The starting design is a 122-residue nanobody that meets its target, a rodent KHDC1-like protein, with all three CDR loops and a little framework. Structures and binding here are computed predictions, and nothing has been measured in the lab.

Target: MGAWWTWPENFDAPLVFYLTEEQEKVIFGQGDAFLPCIEKHSHTLIQLEPWFTATSHTQVTVVGPPKAKQWLRNMVQYLGHQDARCQAQGLEMLQHVRSQPLTKEDLAFSFIACPDTVLLLS

Starting nanobody: QVQLVESGGGLVQAGGSLRLSCAASGRTSNILLVGWFRQAPGKERDIVAAITGRTGIPYYADSVKGRFTISRDNAKNTVYLQMNSLKPEDTAVYYCNAYDLSGNGVTVSESWGQGTQVTVSS

The predicted pose of the binder on its target:
């Protein structure tokens, strides 16, 4: 994961999603203070841009290895989920990526859905 | 959609220093990553250093750690590579490379400069 940015294929198919102003503060902190550590620890590059200028969301664009992008997608989905257990999972993921690098084991854990749609794959 | 121009190459004795510049023009607000690569005669192009566009996080190849420093000046849209303690094996054409996002933020583009020759005499 260290030198992922030397591989051109990791810039293909950017992950794009949209956050409210409050979601941006939760994930990236005041003034996006946690953006550098989340980028570093998740093995991605993250660009934030205004989306629809007034009451607007933030467009988030992520490049990086497919499993790293999927991990971040899952974290955001859990943070925004209405089920409190999913929200708690998302918060735990957020605290983890803020404080330490994602390992291969972290990235190999595929969270497919919240508890009521869990896929039990053999 | 970003144009890159390198400068600052030349001939220097071993142990000397050079500073390379990579001036970016065009749509520079969405640069994700700027990298320096080098290619010695008969060899493949190798990574030297890179710096992230928004957060300014530097990365270095092991062969140049402690000797080279990458930095940027956002006001000038310029990335610098300070090369100290130069060795004959650093002789190469040095290329600047950038990844940037399209105006929509959904497509990544790659750009290369023309290269600048660095020659380190023994």
């Amino acid at each position: 994961m260290g030198a992922w940015w030397t591989w051109p294929e990791n810039f293909d198919a950017p992950l794009v999603f949209y956050l409210t102003e409050e979601q941006e503060k939760v994930i990236f902190g005041q003034g996006d203070a946690f953006l550098p550590c989340i980028e570093k620890h998740s093995h991605t590059l993250i660009q934030l841009e205004p989306w629809f200028t007034a009451t607007s969301h933030t467009q988030v664009t992520v490049v990086g290895p497919p499993k790293a992008k999927q991990w971040l997608r899952n974290m955001v989905q859990y943070l925004g989920h209405q089920d409190a257990r999913c929200q708690a999972q998302g918060l735990e993921m957020l605290q983890h990526v803020r404080s330490q690098p994602l390992t291969k084991e972290d990235l190999a854990f595929s969270f497919i859905a919240c508890p009521d749609t869990v896929l039990l794959l053999s | 959609q970003v144009q890159l121009v390198e400068s600052g190459g030349g001939l220097v004795q071993a142990g000397g220093s050079l500073r390379l510049s990579c001036a970016a023009s065009g749509r520079t607000s969405n640069i994700l990553l700027v990298g320096w690569f080098r290619q010695a005669p008969g060899k493949e192009r190798d990574i030297v250093a890179a710096i992230t566009g928004r957060t300014g996080i530097p990365y270095y190849a092991d062969s140049v750690k402690g000797r080279f420093t990458i930095s940027r000046d956002n006001a000038k849209n310029t990335v610098y590579l300070q090369m100290n303690s130069l060795k004959p094996e650093d002789t190469a054409v040095y290329y600047c490379n950038a990844y940037d996002l399209s105006g929509n933020g959904v497509t990544v583009s790659e750009s290369w400069g023309q290269g600048t020759q660095v020659t380190v005499s023994s």

Numbering runs sequentially along each chain, not by an antibody scheme. Binder L33, I47, A50 and Y59 gather around target W5, while binder Y99 and V108 rest on target F11. CDR2 reaches target D32 and the helix carrying L35, P36 and E39. CDR1 and CDR3 lie against target strands at L45, Q47, T61 and V63. Each variant is built on the working design, the best so far, and compared with it.

What does V108L do in CDR3?

Prediction: It ranks far worse. Valine sits against target F11, but with leucine the binder has no reliable placement. The longer side chain may fit poorly here, though greasy like the original.

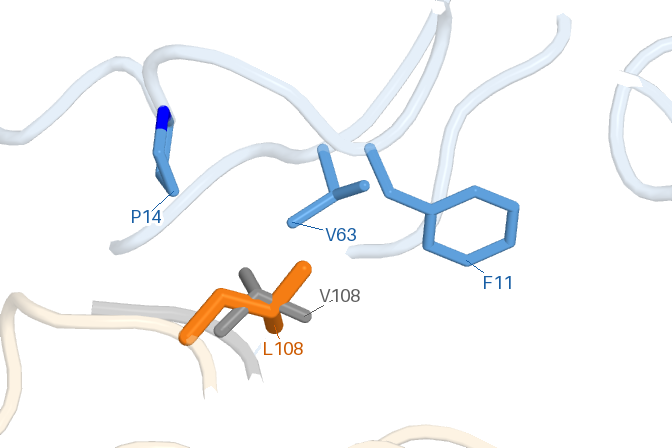
V108L near target F11, P14 and V63, with the old side chain gray, the new one orange and target residues blue. The close-ups each come from a single predicted structure, whose polar contacts are dashed; some don't hold up in repeat predictions, and the text doesn't count them.

How do R54M and Y59I fare in CDR2?

Prediction: The ranking is about level, so neither is kept. Methionine gives up arginine's salt bridge to target D32, but keeps target L35 and adds Q47 and L48, perhaps compensating. Isoleucine touches target W5 as tyrosine did. Binder N30 loses its hydrogen bond to target Q47.

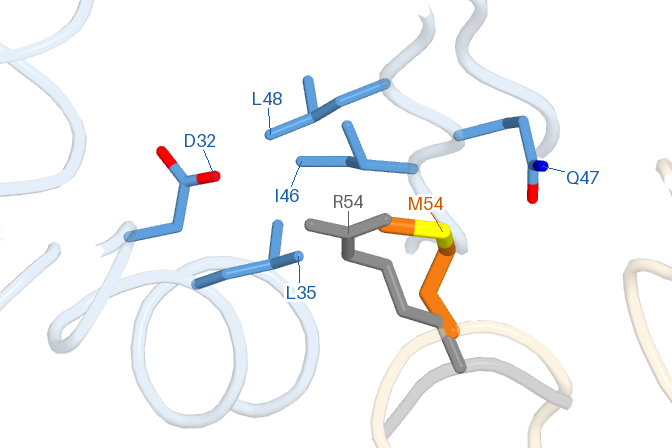
R54M beside target D32, L35, Q47 and L48.

What about T55G, L101R and V108L together?

Prediction: This variant ranks far worse, and its pose is uncertain. Glycine removes the side chain that meets target L35, P36 and E39, and arginine brings charge to leucine's spot on target Q47 and T61. V108L alone was already damaging, so the other changes are hard to judge.

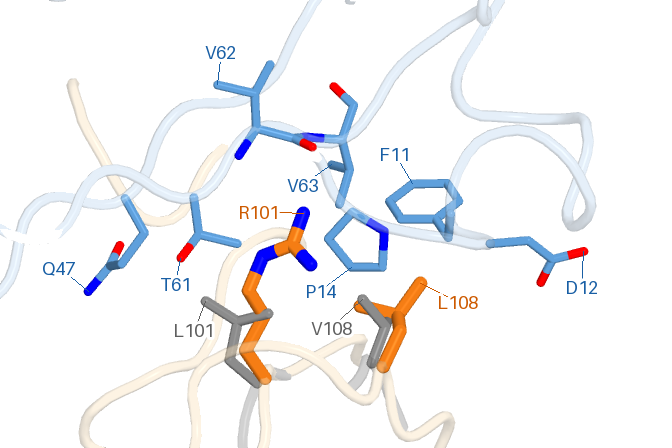
V108L and L101R overlaid on the earlier pose, near target F11, Q47 and T61.

What happens when T52S trims a methyl group from CDR2?

Prediction: The design ranks better, and T52S is carried forward. Threonine leans on target L45, whereas serine hydrogen-bonds to target E39. Binder L32 now reaches target L45, and binder T55 and I57 gain packing on target E39 and K40, respectively. The smaller residue probably lets the loop settle against the helix.

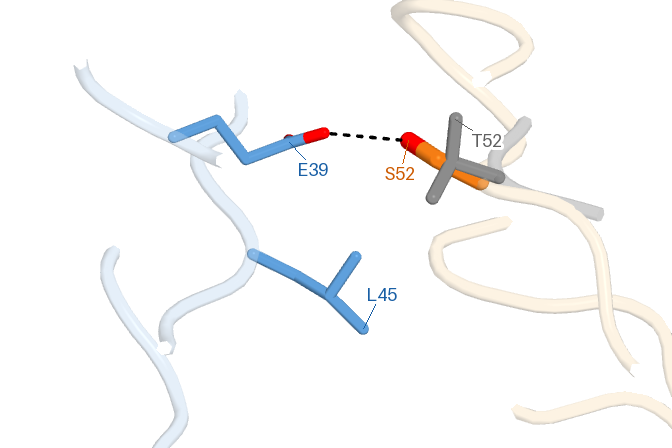
T52S with target E39 and L45.

How does CDR1 respond to N30Q, L32F and L33W?

Prediction: The variant ranks far worse, with no dependable pose. Binder N30 had hydrogen-bonded to target Q47, while the leucines covered target F11, L45 and V63. All three replacements are larger, so crowding is plausible, but no single change can be blamed.

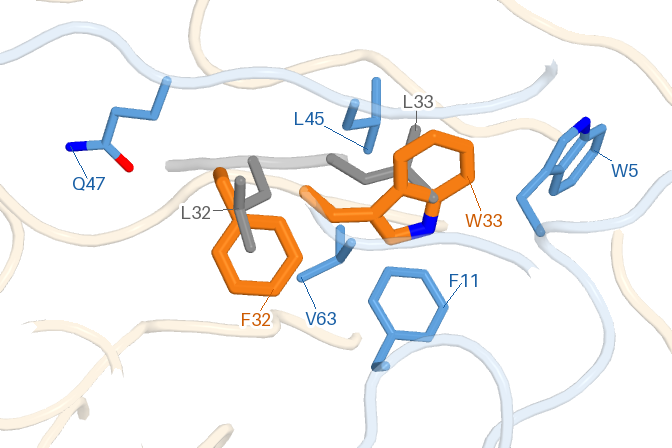
L32F and L33W among target W5, F11, L45 and V63.

And V34M, D100V and E110G, spread over CDR1 and CDR3?

Prediction: Together they rank far better and join the working design. None of these positions touches the target consistently, before or after. Binder N30, L32 and G105 even lose contacts with target Q47, L45 and T61, respectively, so the contacts don't explain the gain. Removing two negative charges or reshaping the loops might contribute.

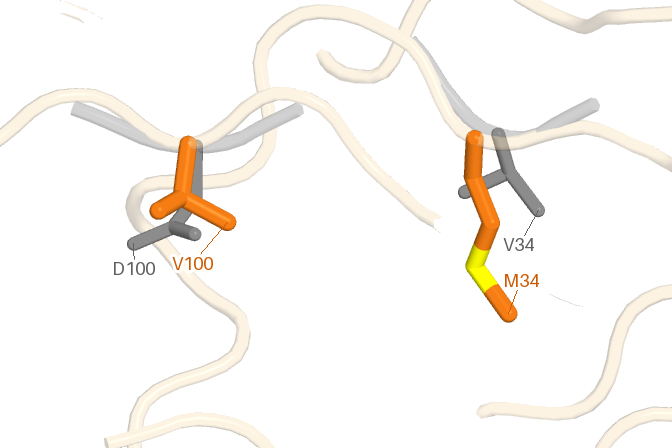
V34M and D100V, with no target residue close enough to draw.

What comes of pairing T55I with Y99F?

Prediction: The pair ranks far worse and leaves the docking unresolved. Each change removes a hydroxyl. Binder T55 uses its hydroxyl, presumably, for the hydrogen bond to target E39, which isoleucine's side chain cannot make. Phenylalanine keeps the ring that meets target F11, making T55I the likelier cause, though this is unproven.

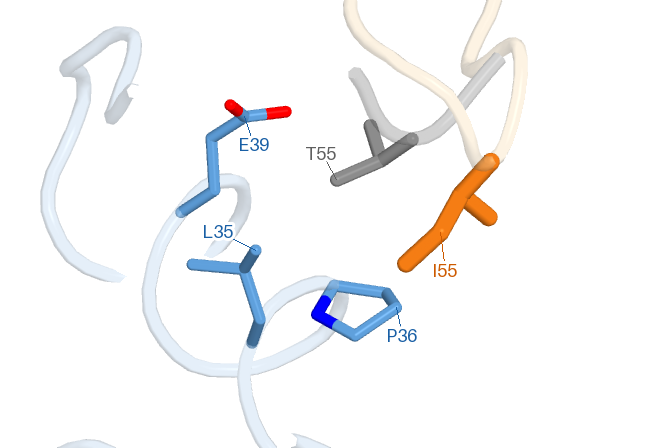
T55I overlaid on the earlier pose, by target L35, P36 and E39.

Where do A50S and L101K leave the design?

Prediction: It ranks far worse, without a trustworthy pose. Binder A50 lies against target W5, and binder L101 against target Q47 and T61. Both changes put polar groups into nonpolar packing roles, where shedding water may be costly.

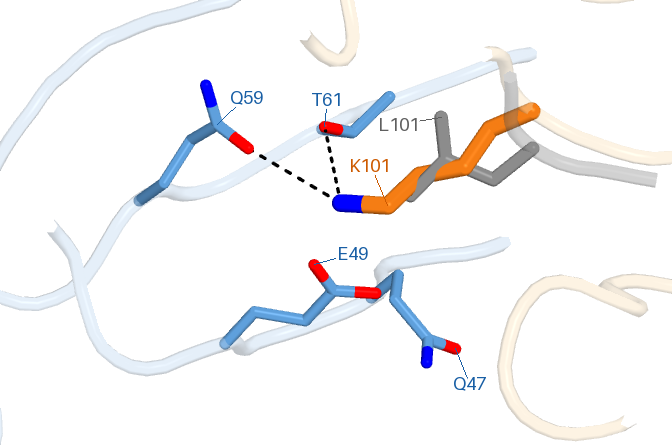
L101K near target Q47, E49, Q59 and T61.

What is the effect of L33A with Y59V?

Prediction: These rank far worse, and no clear binding arrangement emerges. Binder L33 spans target W5, F11 and L45, and binder Y59 also covers target W5. Shrinking both probably leaves this hydrophobic patch underfilled. Since isoleucine was tolerated at 59 in an earlier pair, L33A is the stronger suspect.

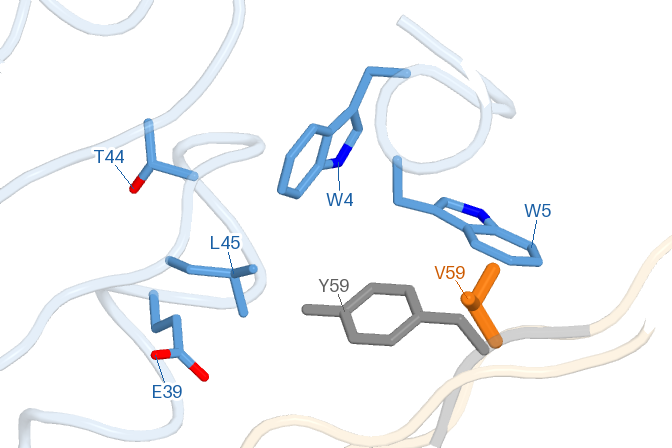
Y59V overlaid on the earlier pose, near target W4, W5 and L45.

How about S29V, T55G and Y59T?

Prediction: The trio ranks far worse, with the binder's position in doubt. Binder S29 bonds to target Q47 through its backbone, which valine could in principle preserve. The other changes remove binder T55's side chain from target L35, P36 and E39, and binder Y59's ring from target W5. Either loss could matter.

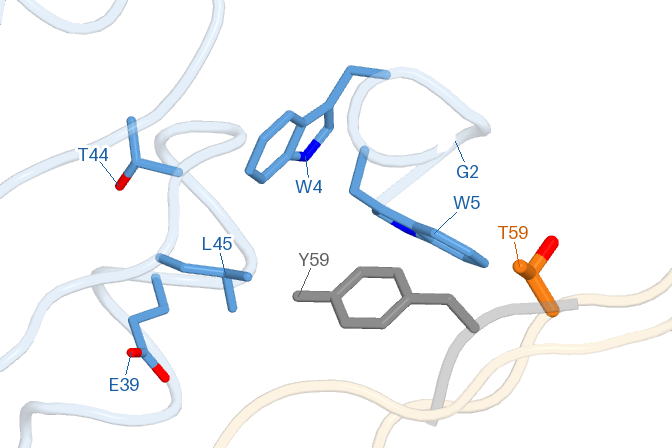
Y59T beside target W4, W5, E39 and L45.

What do T107E and V108I bring to CDR3?

Prediction: They rank worse. Binder V108 no longer holds a steady target contact in the working design, and neither does T107 or either replacement. The contacts offer no explanation, though added negative charge or altered loop shape could be involved.

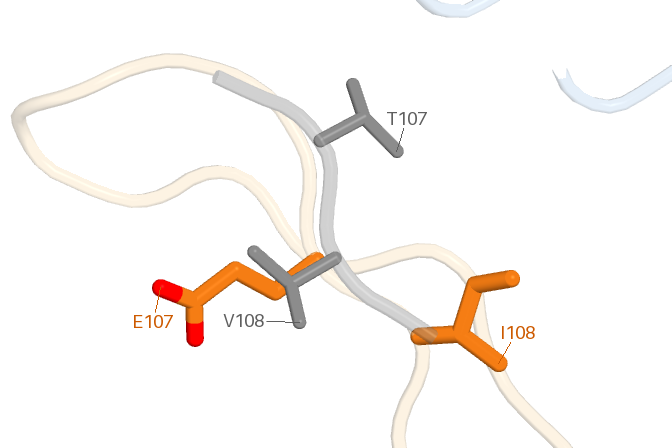
T107E and V108I, with the old binder overlaid on the new pose and no target residue close enough to draw.

How does Y99R perform alone?

Prediction: It ranks far worse. Arginine still touches target F11, and binder V108 regains contact there too. A flexible, charged chain is probably a poor substitute for an aromatic ring against phenylalanine, so keeping a contact need not preserve its quality.

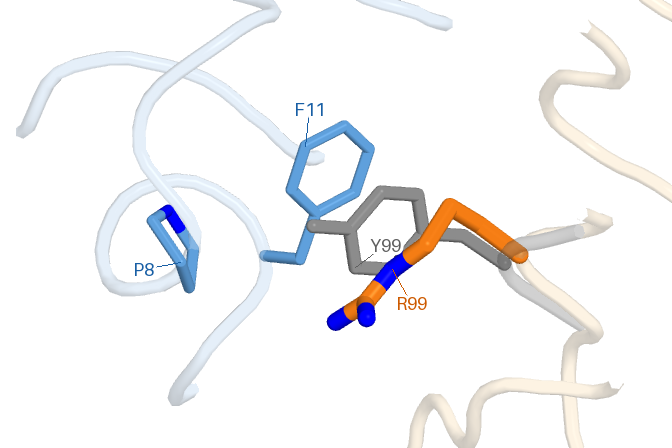
Y99R next to target P8 and F11.

What follows from L101I and G105T?

Prediction: The pair ranks better, and both enter the working design. Isoleucine keeps leucine's contacts with target Q47 and T61, while binder position 105 only grazes target P14 either way. The gains appear in CDR1: binder R27 forms a salt bridge with target E49, I31 makes a backbone hydrogen bond to target Q47, and L32 returns to target L45. The branched side chains may subtly reseat the binder.

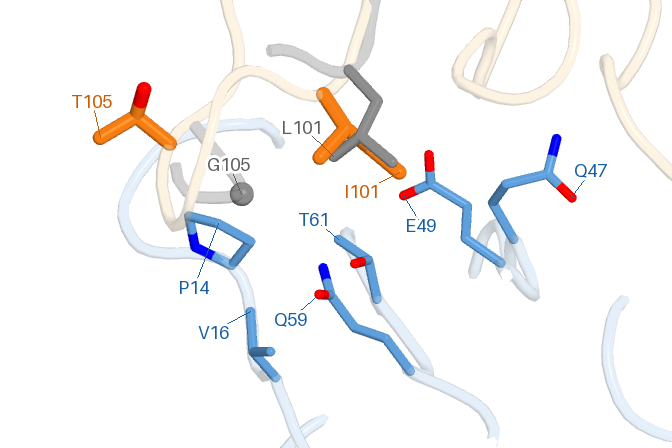
L101I and G105T near target P14, Q47, E49 and T61.

What does R54I do by itself?

Prediction: The result ranks far worse. Isoleucine retains packing on target L35, Q47 and L48, but loses arginine's salt bridge to target D32 and hydrogen bonds to target Q47 and the L48 backbone. Binder R27 also loses target E49. Methionine's earlier, neutral showing came alongside Y59I, before arginine had these hydrogen bonds. They may now matter, or a flexible chain may fit better than a branched one.

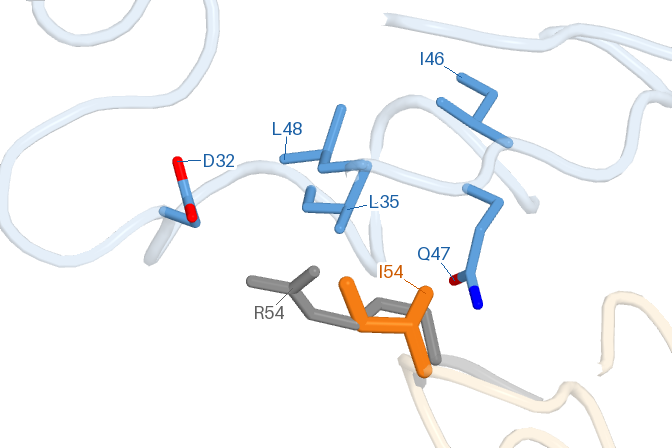
R54I beside target D32, L35, Q47 and L48.

How do S52T, G53S and S102L play out?

Prediction: They rank far worse, yielding no settled pose. S52T undoes the change that brought a hydrogen bond to target E39. Binder G53 only brushes target Q47, but its flexibility may suit the turn, and binder S102 has no lasting target contact. Crowding in CDR2 is one possible cause.

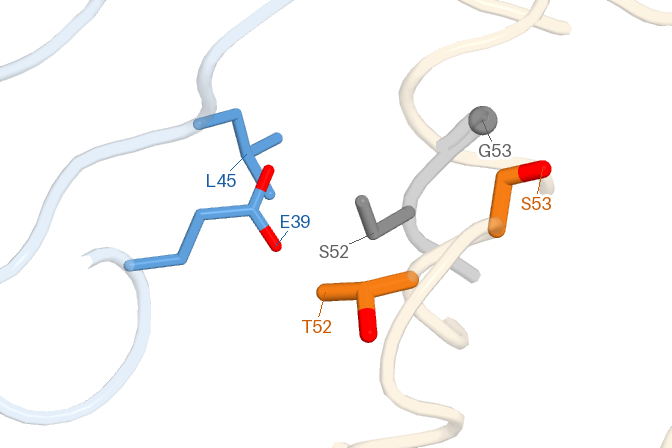
S52T and G53S near target E39 and L45.

What if I101L and G110E restore two starting residues?

Prediction: The variant ranks worse. Leucine still meets target Q47 and T61, and binder position 110 stays off the interface. Binder Y59 picks up target W4, but binder R27 loses target E49, and binder I31 and L32 lose target Q47. This hints that I101 supports the CDR1 contacts, although G110E could share responsibility.

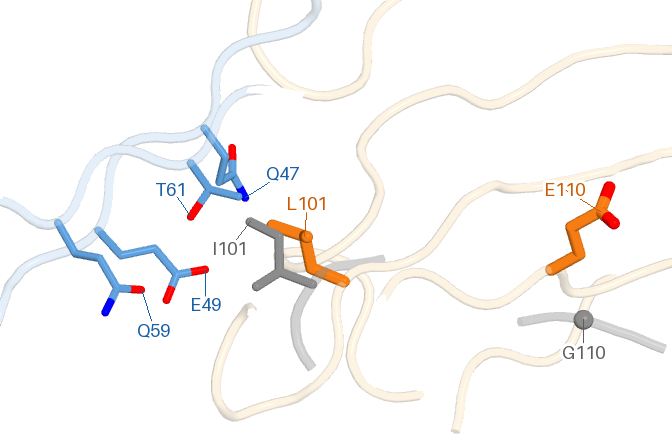
I101L and G110E, with target Q47, E49, Q59 and T61.

The best design overall carries V34M, T52S, D100V, L101I, G105T and E110G. It ranks far better than the start, and its interface is predicted with confidence.

Final nanobody: QVQLVESGGGLVQAGGSLRLSCAASGRTSNILLMGWFRQAPGKERDIVAAISGRTGIPYYADSVKGRFTISRDNAKNTVYLQMNSLKPEDTAVYYCNAYVISGNTVTVSGSWGQGTQVTVSS

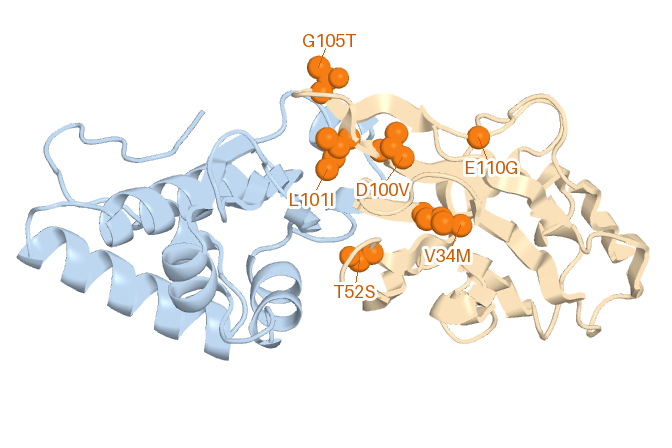
The final complex, with the target pale blue, the binder pale orange and changed side chains as orange spheres.

The predictions favor closely fitted hydrophobic cover for target W5, F11, L45 and V63, supplied by binder L32, L33, I47, A50, Y59, Y99 and V106. At binder position 99, tyrosine is preferred to arginine. At 101, the best design has a branched, nonpolar isoleucine against target Q47 and T61.

Polar partners complete the modelled interface. Target E39 suits small hydroxyl side chains at binder 52 and 55, with serine preferred to threonine at 52. Target D32 and E49 pair with binder R54 and R27, and target Q47 hydrogen-bonds with R54 and the CDR1 backbone. Away from the interface, binder M34, V100 and G110 are favored as a group.

The changes to avoid on these predictions are V108L, Y99R and R54I, each costly alone in the design where it was tried. Evidence from combined changes also cautions against enlarging binder L32, resizing L33, removing the hydroxyl at 55 or placing a positive charge at 101.